An antibody Fv against a RelE/ParE family toxin

The starting design is an antibody Fv that sits on its target mainly through the heavy chain (HC), with the light chain (LC) at the edge. The target is a type II toxin-antitoxin system RelE/ParE family toxin from Chroococcales, possibly just one domain of it.

Target: MTYKVRLTAKANKVYSEADPILKKKIAKCLKLLQETPKNYPQIKALKGEFAGKYRFRVGDYRVIYTVDDSQSQVIVLLIEHRNQAYRQ

Starting design: VH: EVQLVESGGGLVQPGGSLRLSCAASGFTVSSYEMHWVRQAPGKGLEWVAYIEPGDSAISYADSVKGRFTISADTSKNTAYLQMNSLRAEDTAVYYCARANYYSSPDDPLLEGEYLAYWGQGTLVTVSS VL: DIQMTQSPSSLSASVGDRVTITCRASQSINTLLAWYQQKPGKAPKLLIYSASSLQSGVPSRFSGSRSGTDFTLTISSLQPEDFATYYCQQSWSNQWTFGQGTKVEIK

Computed backbone of the complex, before any changes:
């Protein structure tokens, strides 16, 4: 089963501005989400106020997304750095 | 220097509750996965739960799901394990541990984890 | 649910012996396997991560290897301080599991 992966404008900005090493890793993540958006070691289903979302860990970054199985669609909502500094 | 210090263990009757604390120093708990691992007397290691406070990512072993709650207070740099409806089989030394991430040399996208730092443990005894 | 099966459950060996401990995963976990040493009354200590990577400060007599879902911890020349119980652990799934342990005793 293959999913269409789409990015929000905010997520796409982070992806497009990423340095080459991070950009390559995010590209591989996006490709993997087309095939297995729920089952990979770096994937965790989120809880609490983020219930219904998933996160894929890419080094110090998190790719946060939703999966719509009925439409075979993944929407990448955010790509954020995980440390305390990114919380402003 | 990374240090983890558990506290809150003790003797409790079946059906009772305890809250374990894991005070961390040398790092910020919000930036790492924090784990609880327990070991019953004379038995092997059993993973209990983890939390990654920044992502609200939480998981539990089936044996404790619904009875135990892992949490963190980032202002105190401390992780907690609230244990309710305790049973005799919950008797164990409870270790707090911090996971580190690593990239696979064969596939840099594939990332694993290991428990690099452990506390010395706190004993919980559930007995009539 | 990923089961980790260690073999043997216990062994006795002499100082200087080569000791081999195996751990088998019930499904593919790629290289996401760690080995820990635990001495009585002490917290576990990480030895090997990523199946074969030696943790800093761990003696070079310890090594790890992988063949498919079979993982091996080797102690090339057993020392008196290597009396301990050894555990493997997988981090592939969100529910981590340890092997049941292998107790190493010196004759």
């Amino acid at each position: 089963m293959t999913y269409k992966v789409r990015l929000t404008a905010k997520a796409n900005k982070v992806y497009s501005e990423a340095d080459p090493i991070l950009k390559k890793k995010i590209a591989k993540c996006l490709k993997l989400l087309q095939e297995t958006p729920k089952n990979y070691p770096q994937i965790k289903a989120l809880k609490g106020e983020f219930a219904g979302k998933y996160r894929f860990r890419v080094g110090d970054y998190r790719v946060i997304y939703t999966v719509d199985d009925s439409q075979s669609q993944v929407i990448v909502l955010l790509i954020e750095h995980r440390n305390q500094a990114y919380r402003q | 220097e990374v240090q983890l210090v558990e506290s809150g263990g003790g003797l409790v009757q079946p059906g009772g509750s305890l809250r374990l604390s894991c005070a961390a120093s040398g790092f910020t708990v919000s930036s790492y996965e924090m784990h609880w691992v327990r070991q019953a007397p004379g038995k092997g290691l059993e993973w209990v739960a983890y939390i990654e406070p920044g992502d609200s990512a939480i998981s539990y072993a089936d044996s404790v799901k619904g009875r135990f709650t892992i949490s963190a207070d980032t202002s105190k740099n401390t992780a907690y394990l609230q244990m309710n409806s305790l049973r005799a089989e919950d008797t164990a030394v409870y270790y707090c541990a911090r996971a580190n991430y690593y990239s696979s040399p064969d596939d840099p996208l594939l990332e694993g984890e290991y428990l690099a730092y452990w506390g010395q443990g706190t004993l919980v005894t559930v007995s009539s | 649910d990923i089961q980790m099966t260690q073999s043997p459950s216990s062994l006795s060996a002499s100082v200087g012996d080569r000791v081999t401990i195996t751990c088998r995963a019930s499904q593919s976990i790629n290289t996401l396997l760690a080995w820990y040493q635990q001495k009585p009354g002490k917290a576990p200590k990480l030895l090997i991560y990523s199946a074969s990577s030696l943790q800093s400060g761990v003696p070079s007599r310890f090594s790890g290897s992988r063949s498919g879902t079979d993982f091996t911890l080797t102690i090339s020349s057993l020392q008196p301080e290597d009396f301990a119980t050894y555990y493997c652990q997988q981090s592939w799934s969100n529910q981590w599991t340890f092997g049941q342990g292998t107790k190493v005793e010196i004759k």

Numbering is sequential along each chain, and residues without HC or LC belong to the target. All structures here are models, and every effect on binding is a prediction, not a measurement.

HC Glu33 in CDR-H1 pairs with Lys44, while HC Glu52 and HC Asp55 in CDR-H2 pair with Arg55 and Arg62. CDR-H3 reaches Lys28, the loop from Tyr40 to Gln42, and Arg57. LC Leu32 and LC Trp92 rest on Pro41. This design is our first running best.

Mutant 1. We begin in CDR-H1 with HC Tyr32→Trp, where the tyrosine only grazes Arg82. Predicted binding is much weaker, and the model cannot place the antibody reliably. The larger ring may fit the loop poorly, but so faint a contact explains little.

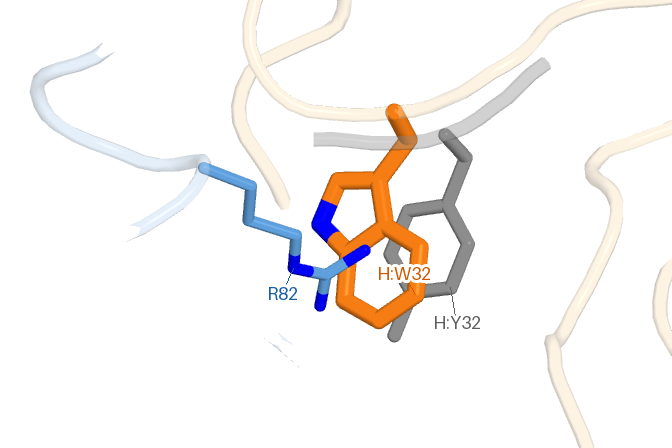
HC Tyr32→Trp near Arg82, with the old side chain gray, the new one orange and target residues blue. These views use one predicted model apiece and draw its polar contacts as dashes; some don't hold up in repeat predictions, and the text doesn't count them.

Mutant 2. In CDR-H3 we have HC Tyr101→Asp + HC Glu113→Tyr. The tyrosine lies against Arg57, and the glutamate brushes Lys44 and Arg57. The pair ranks far lower, with no trustworthy pose. Losing the ring or moving the charge could each be responsible.

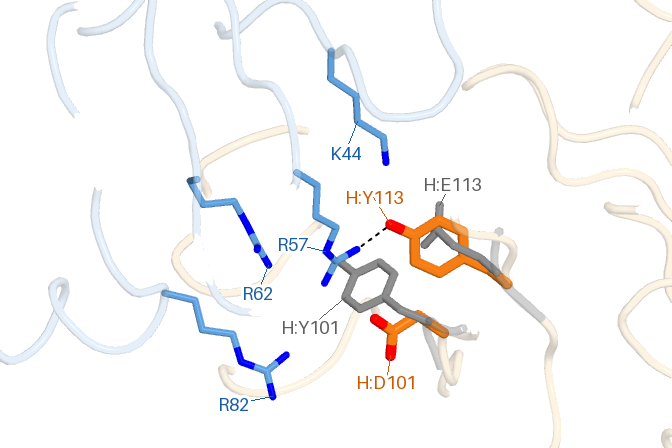
HC Tyr101→Asp + HC Glu113→Tyr with Lys44, Arg57, Arg62 and Arg82.

Mutant 3. Next comes HC Tyr32→Glu + HC Glu111→Asp. The tyrosine skims Arg82, while the CDR-H3 glutamate leans on Gln42, forms a salt bridge with Arg57 and hydrogen-bonds to the Gly59 backbone. Predicted binding is essentially unchanged, so the running best stays. HC Glu32 hardly reaches Arg82, and HC Asp111 keeps the salt bridge but loses Gly59. New bonds from HC Glu52 to Lys44 and from LC Asn94 to the Ile43 backbone may compensate.

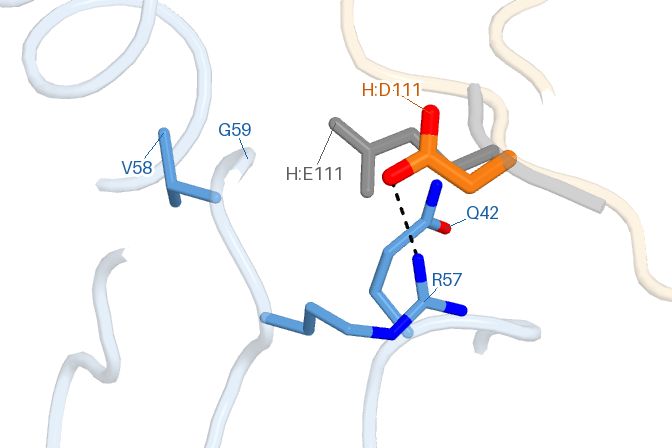
HC Glu111→Asp with Gln42, Arg57, Val58 and Gly59.

Mutant 4. HC Glu111→Gln replaces the same partner of Arg57 with a neutral amide of similar size. This mutant ranks far lower and finds no dependable pose. Since the shape hardly changes, the missing charge is the likely cause.

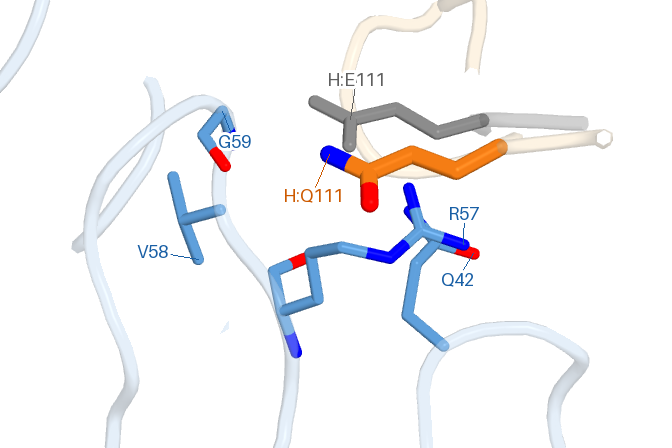
HC Glu111→Gln laid onto the earlier design's pose, with Gln42, Arg57, Val58 and Gly59.

Mutant 5. Consider HC Ser31→Asp + HC Glu113→Asp. The CDR-H1 serine has a backbone hydrogen bond with Arg82, and the glutamate lies at the fringe of Lys44 and Arg57. Predicted binding is stronger, and both mutations join the running best. HC Asp31 keeps the backbone bond, and HC Asp113 forms a salt bridge with Arg57. HC Tyr101 gains contact with Gly59 and a hydrogen bond to Asp60, though HC Asp55 stops packing against Arg62. Better-placed negative charge probably helps, but this pair cannot apportion the credit.

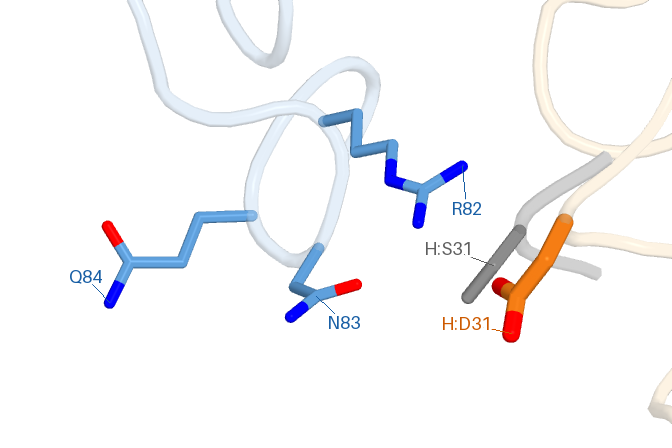
HC Ser31→Asp with Arg82, Asn83 and Gln84.

Mutant 6. HC Glu33→Ser + HC Leu110→Lys replaces the partner of Lys44 and a CDR-H3 leucine resting on Tyr40 and Pro41. The result ranks far lower, and its placement is uncertain. Either removing a salt bridge or putting a positive charge at a hydrophobic contact could account for that.

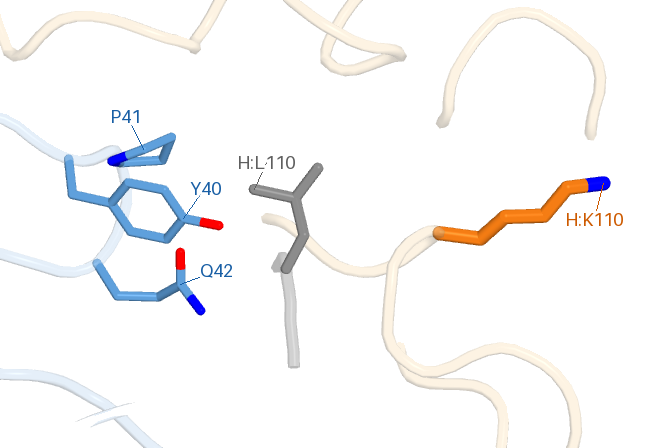
HC Leu110→Lys laid onto the earlier design's pose, with Tyr40, Pro41 and Gln42.

Mutant 7. In CDR-H2, HC Ser56→Asn changes a residue bonded backbone to backbone with Lys47. It ranks higher and becomes the running best. The asparagine keeps that bond, hydrogen-bonds to the Lys47 backbone through its side chain, and nestles against the lysine. The amide seems to offer reach that serine lacks.

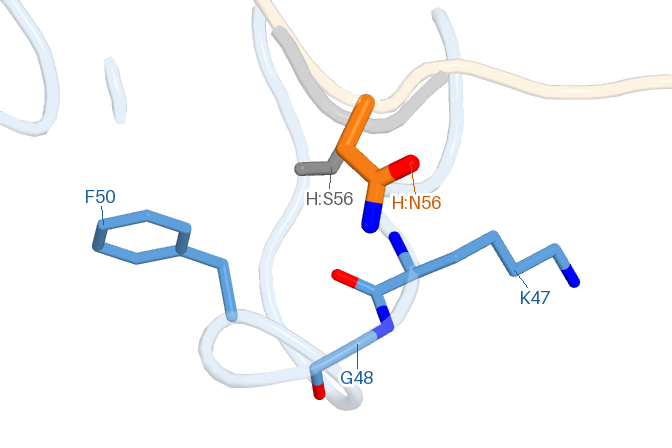
HC Ser56→Asn with Lys47, Gly48 and Phe50.

Mutant 8. On either side of it lie the sites of HC Asp55→Ile + HC Ile58→Arg. The aspartate pairs with Arg55 and Arg62 and hydrogen-bonds to Tyr86, and the isoleucine lies against Lys47. Here predicted binding is weaker. HC Ile55 touches Leu46, Arg55 and Tyr86, HC Arg58 scarcely meets the target, and HC Glu33 switches from Lys44 to Arg55. The new packing apparently cannot repay the lost salt bridges and the looser hold on Lys47.

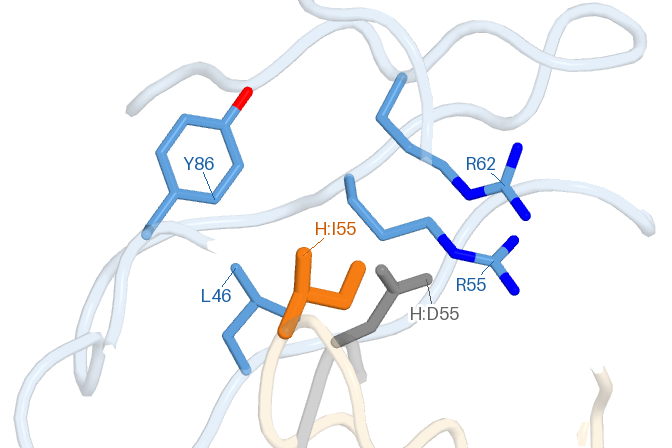
HC Asp55→Ile with Leu46, Arg55, Arg62 and Tyr86.

Mutant 9. HC Tyr101→Arg + LC Ser91→Thr involves both chains. The tyrosine contacts Arg57, Gly59 and Asp60, and the CDR-L3 serine just grazes Pro41. The combination ranks far lower. HC Arg101 sits close to the like charges of Arg57 and Arg62, HC Asp113 loses its salt bridge, and LC Thr91 makes no lasting contact. Repulsion and loss of the ring are plausible causes, though the LC mutation is not tested separately.

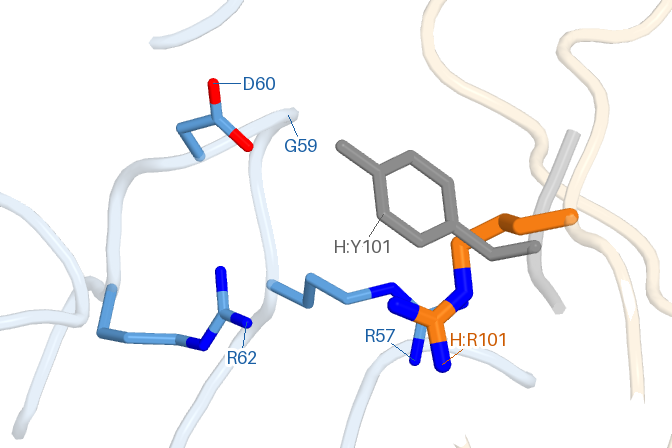
HC Tyr101→Arg with Arg57, Gly59, Asp60 and Arg62.

Mutant 10. HC Glu111→Ala shortens the side chain that engages Gln42, Arg57 and Gly59. Predicted binding is much weaker. Only this residue's backbone bond to Gln42 remains, and HC Tyr101 lets go of Gly59 and Asp60. The glutamate may therefore steady other CDR-H3 contacts as well as its own.

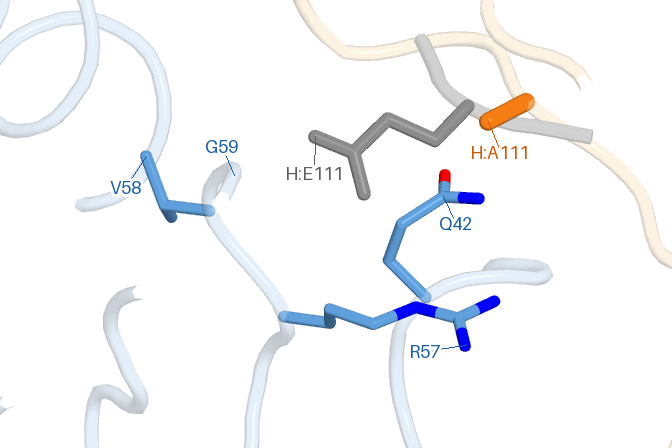
HC Glu111→Ala with Gln42, Arg57, Val58 and Gly59.

Mutant 11. With HC Glu33→Asp, the acid paired with Lys44 becomes one carbon shorter. The mutant ranks far lower. The salt bridge survives, LC Trp92 gains Tyr40, and LC Asn94 loses a bond to the Ile43 backbone. Reach may matter, but these small shifts do not explain so large a drop.

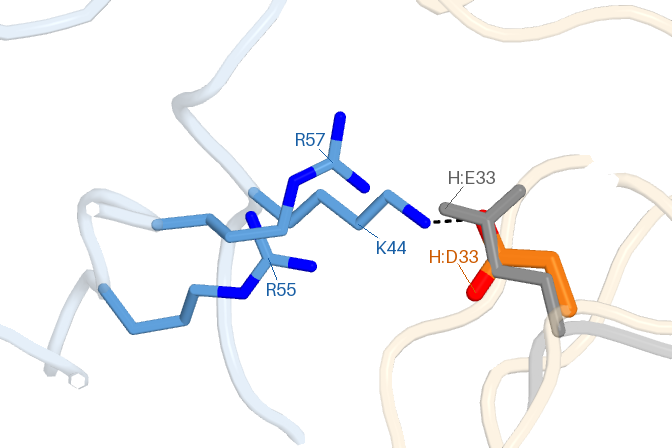
HC Glu33→Asp with Lys44, Arg55 and Arg57.

Mutant 12. HC Glu111→Leu + HC Gly112→Asp replaces the glutamate paired with Arg57 and the glycine next door, which is only just within reach of that arginine. Predicted binding is much weaker, and no reliable pose emerges. An acid one position along apparently cannot stand in for the glutamate, though losing glycine's flexibility may also hurt.

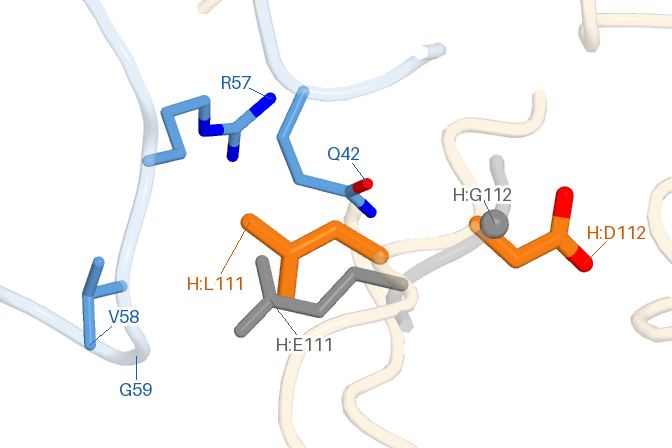
HC Glu111→Leu + HC Gly112→Asp with Gln42, Arg57, Val58 and Gly59.

Mutant 13. HC Asp31→Ser restores the original residue where the aspartate now has a backbone bond with Arg82 and lies against it. This ranks lower. Serine keeps the bond but loses the packing. The aspartate thus contributes in its own right, perhaps helped by its charge near the arginine.

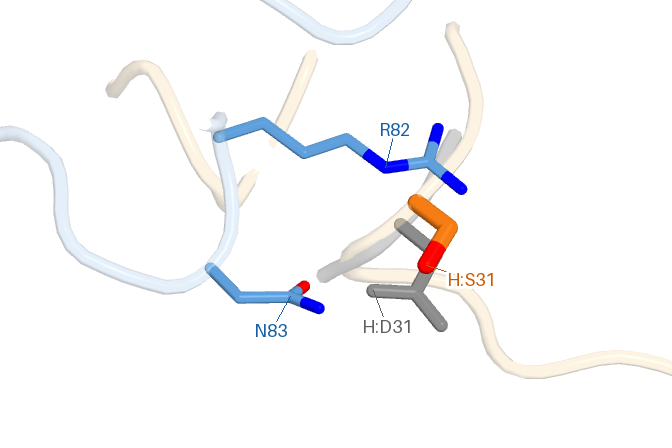
HC Asp31→Ser with Arg82 and Asn83.

Mutant 14. HC Tyr101→Leu puts an aliphatic side chain in place of the ring spanning Arg57, Gly59 and Asp60. Predicted binding is much weaker. Leucine touches only Arg57, and HC Glu111 loses its backbone bond to Gln42. Hydrophobic bulk seems insufficient without tyrosine's flat ring and hydroxyl.

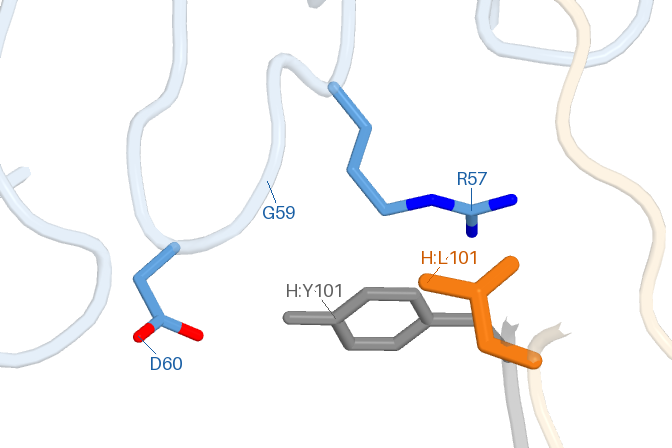
HC Tyr101→Leu with Arg57, Gly59 and Asp60.

Mutant 15. HC Leu109→Phe changes a CDR-H3 residue that lies against helical Lys25, Lys28 and Cys29 and against Phe56, with a backbone bond to Gln42. Predicted binding is stronger, giving a new running best. Phenylalanine keeps these contacts and also reaches Leu32 and Tyr40, so it probably fills this largely hydrophobic pocket more completely.

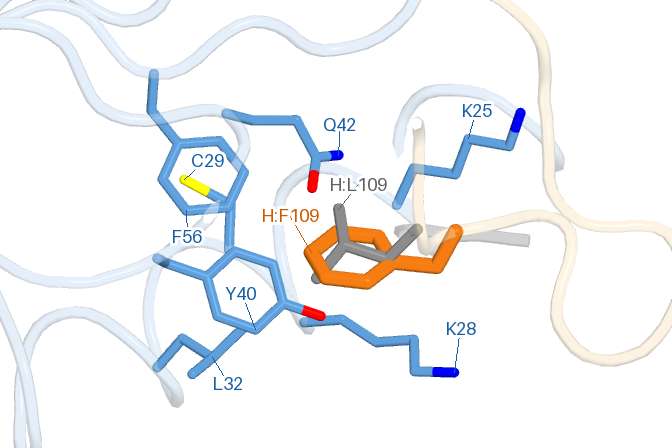
HC Leu109→Phe with Lys25, Lys28, Cys29, Leu32, Tyr40 and Phe56.

Mutant 16. HC Tyr101→Ile + HC Phe109→Trp replaces both the ring on Arg57, Gly59 and Asp60 and the ring in that pocket. Together they rank far lower. Tryptophan stays in the pocket, reaching Val58 and hydrogen-bonding to Tyr40, but isoleucine touches only Arg57, and HC Glu111 loses its hydrogen bonds to Gln42 and Gly59. Given the leucine result, losing the tyrosine could be enough, which leaves tryptophan's own effect unknown.

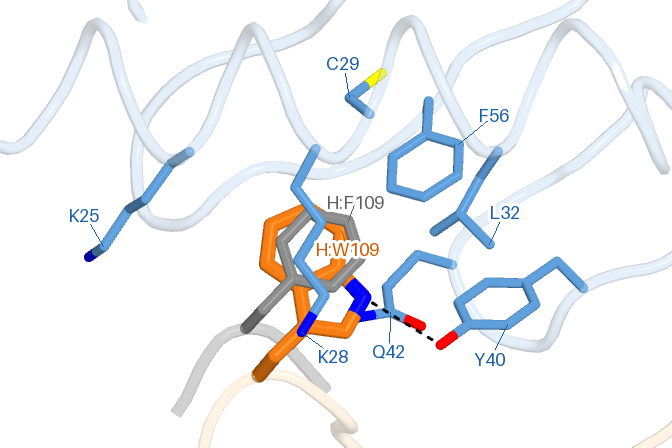
HC Phe109→Trp with Lys25, Lys28, Cys29, Leu32, Tyr40 and Phe56.

Mutant 17. HC Glu111→Ile + HC Asp113→Tyr exchanges the two acids paired with Arg57 for uncharged side chains. Predicted binding is much weaker, and the model settles on no clear pose. The likely reason is that Arg57 loses both its salt-bridge partners.

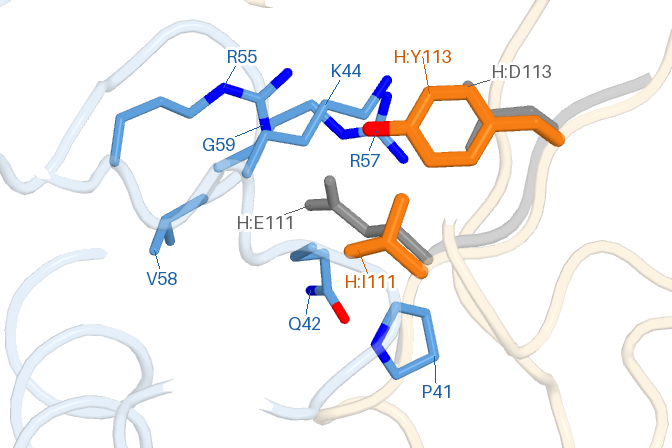
HC Glu111→Ile + HC Asp113→Tyr laid onto the earlier design's pose, with Gln42, Lys44, Arg55, Arg57 and Gly59.

The overall best is mutant 15, carrying HC Ser31→Asp + HC Ser56→Asn + HC Leu109→Phe + HC Glu113→Asp. It ranks far higher than the start, and its interface is predicted with confidence.

Final design: VH: EVQLVESGGGLVQPGGSLRLSCAASGFTVSDYEMHWVRQAPGKGLEWVAYIEPGDNAISYADSVKGRFTISADTSKNTAYLQMNSLRAEDTAVYYCARANYYSSPDDPFLEGDYLAYWGQGTLVTVSS VL: DIQMTQSPSSLSASVGDRVTITCRASQSINTLLAWYQQKPGKAPKLLIYSASSLQSGVPSRFSGSRSGTDFTLTISSLQPEDFATYYCQQSWSNQWTFGQGTKVEIK

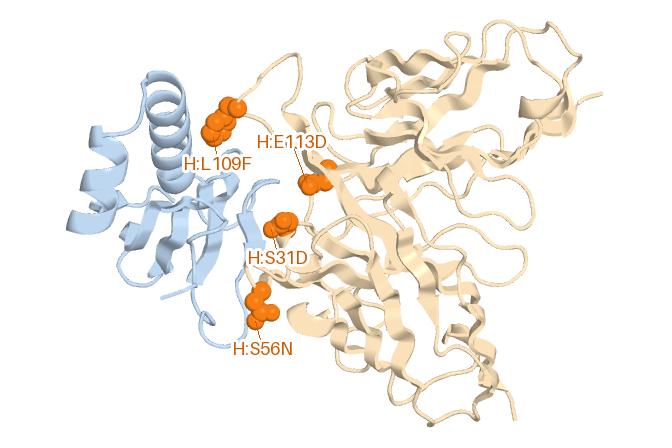
The final complex, with the target pale blue, the binder pale orange and side chains that differ from the start as orange spheres.

So what does this target want? The predictions favor well-placed acids against its basic face. Arg57 is met by HC Glu111 and HC Asp113, and an acid at HC 111 is the clearest requirement. Lys44 prefers the full length of HC Glu33, Arg55 and Arg62 pair with HC Glu52 and HC Asp55, and Arg82 favors HC Asp31 over serine.

Around those charges, the models favor tyrosine at HC 101 to span Arg57 to Asp60, phenylalanine at HC 109 for the pocket beside the helix, and asparagine at HC 56 for the Lys47 backbone. HC Leu110, LC Leu32 and LC Trp92 cover Tyr40 and Pro41, though none is tested alone. The predictions argue against neutralizing the paired acids, shortening HC Glu33, replacing HC Tyr101 or putting tryptophan at HC 32. Added positive charge also looks unpromising, although it appears only alongside other mutations.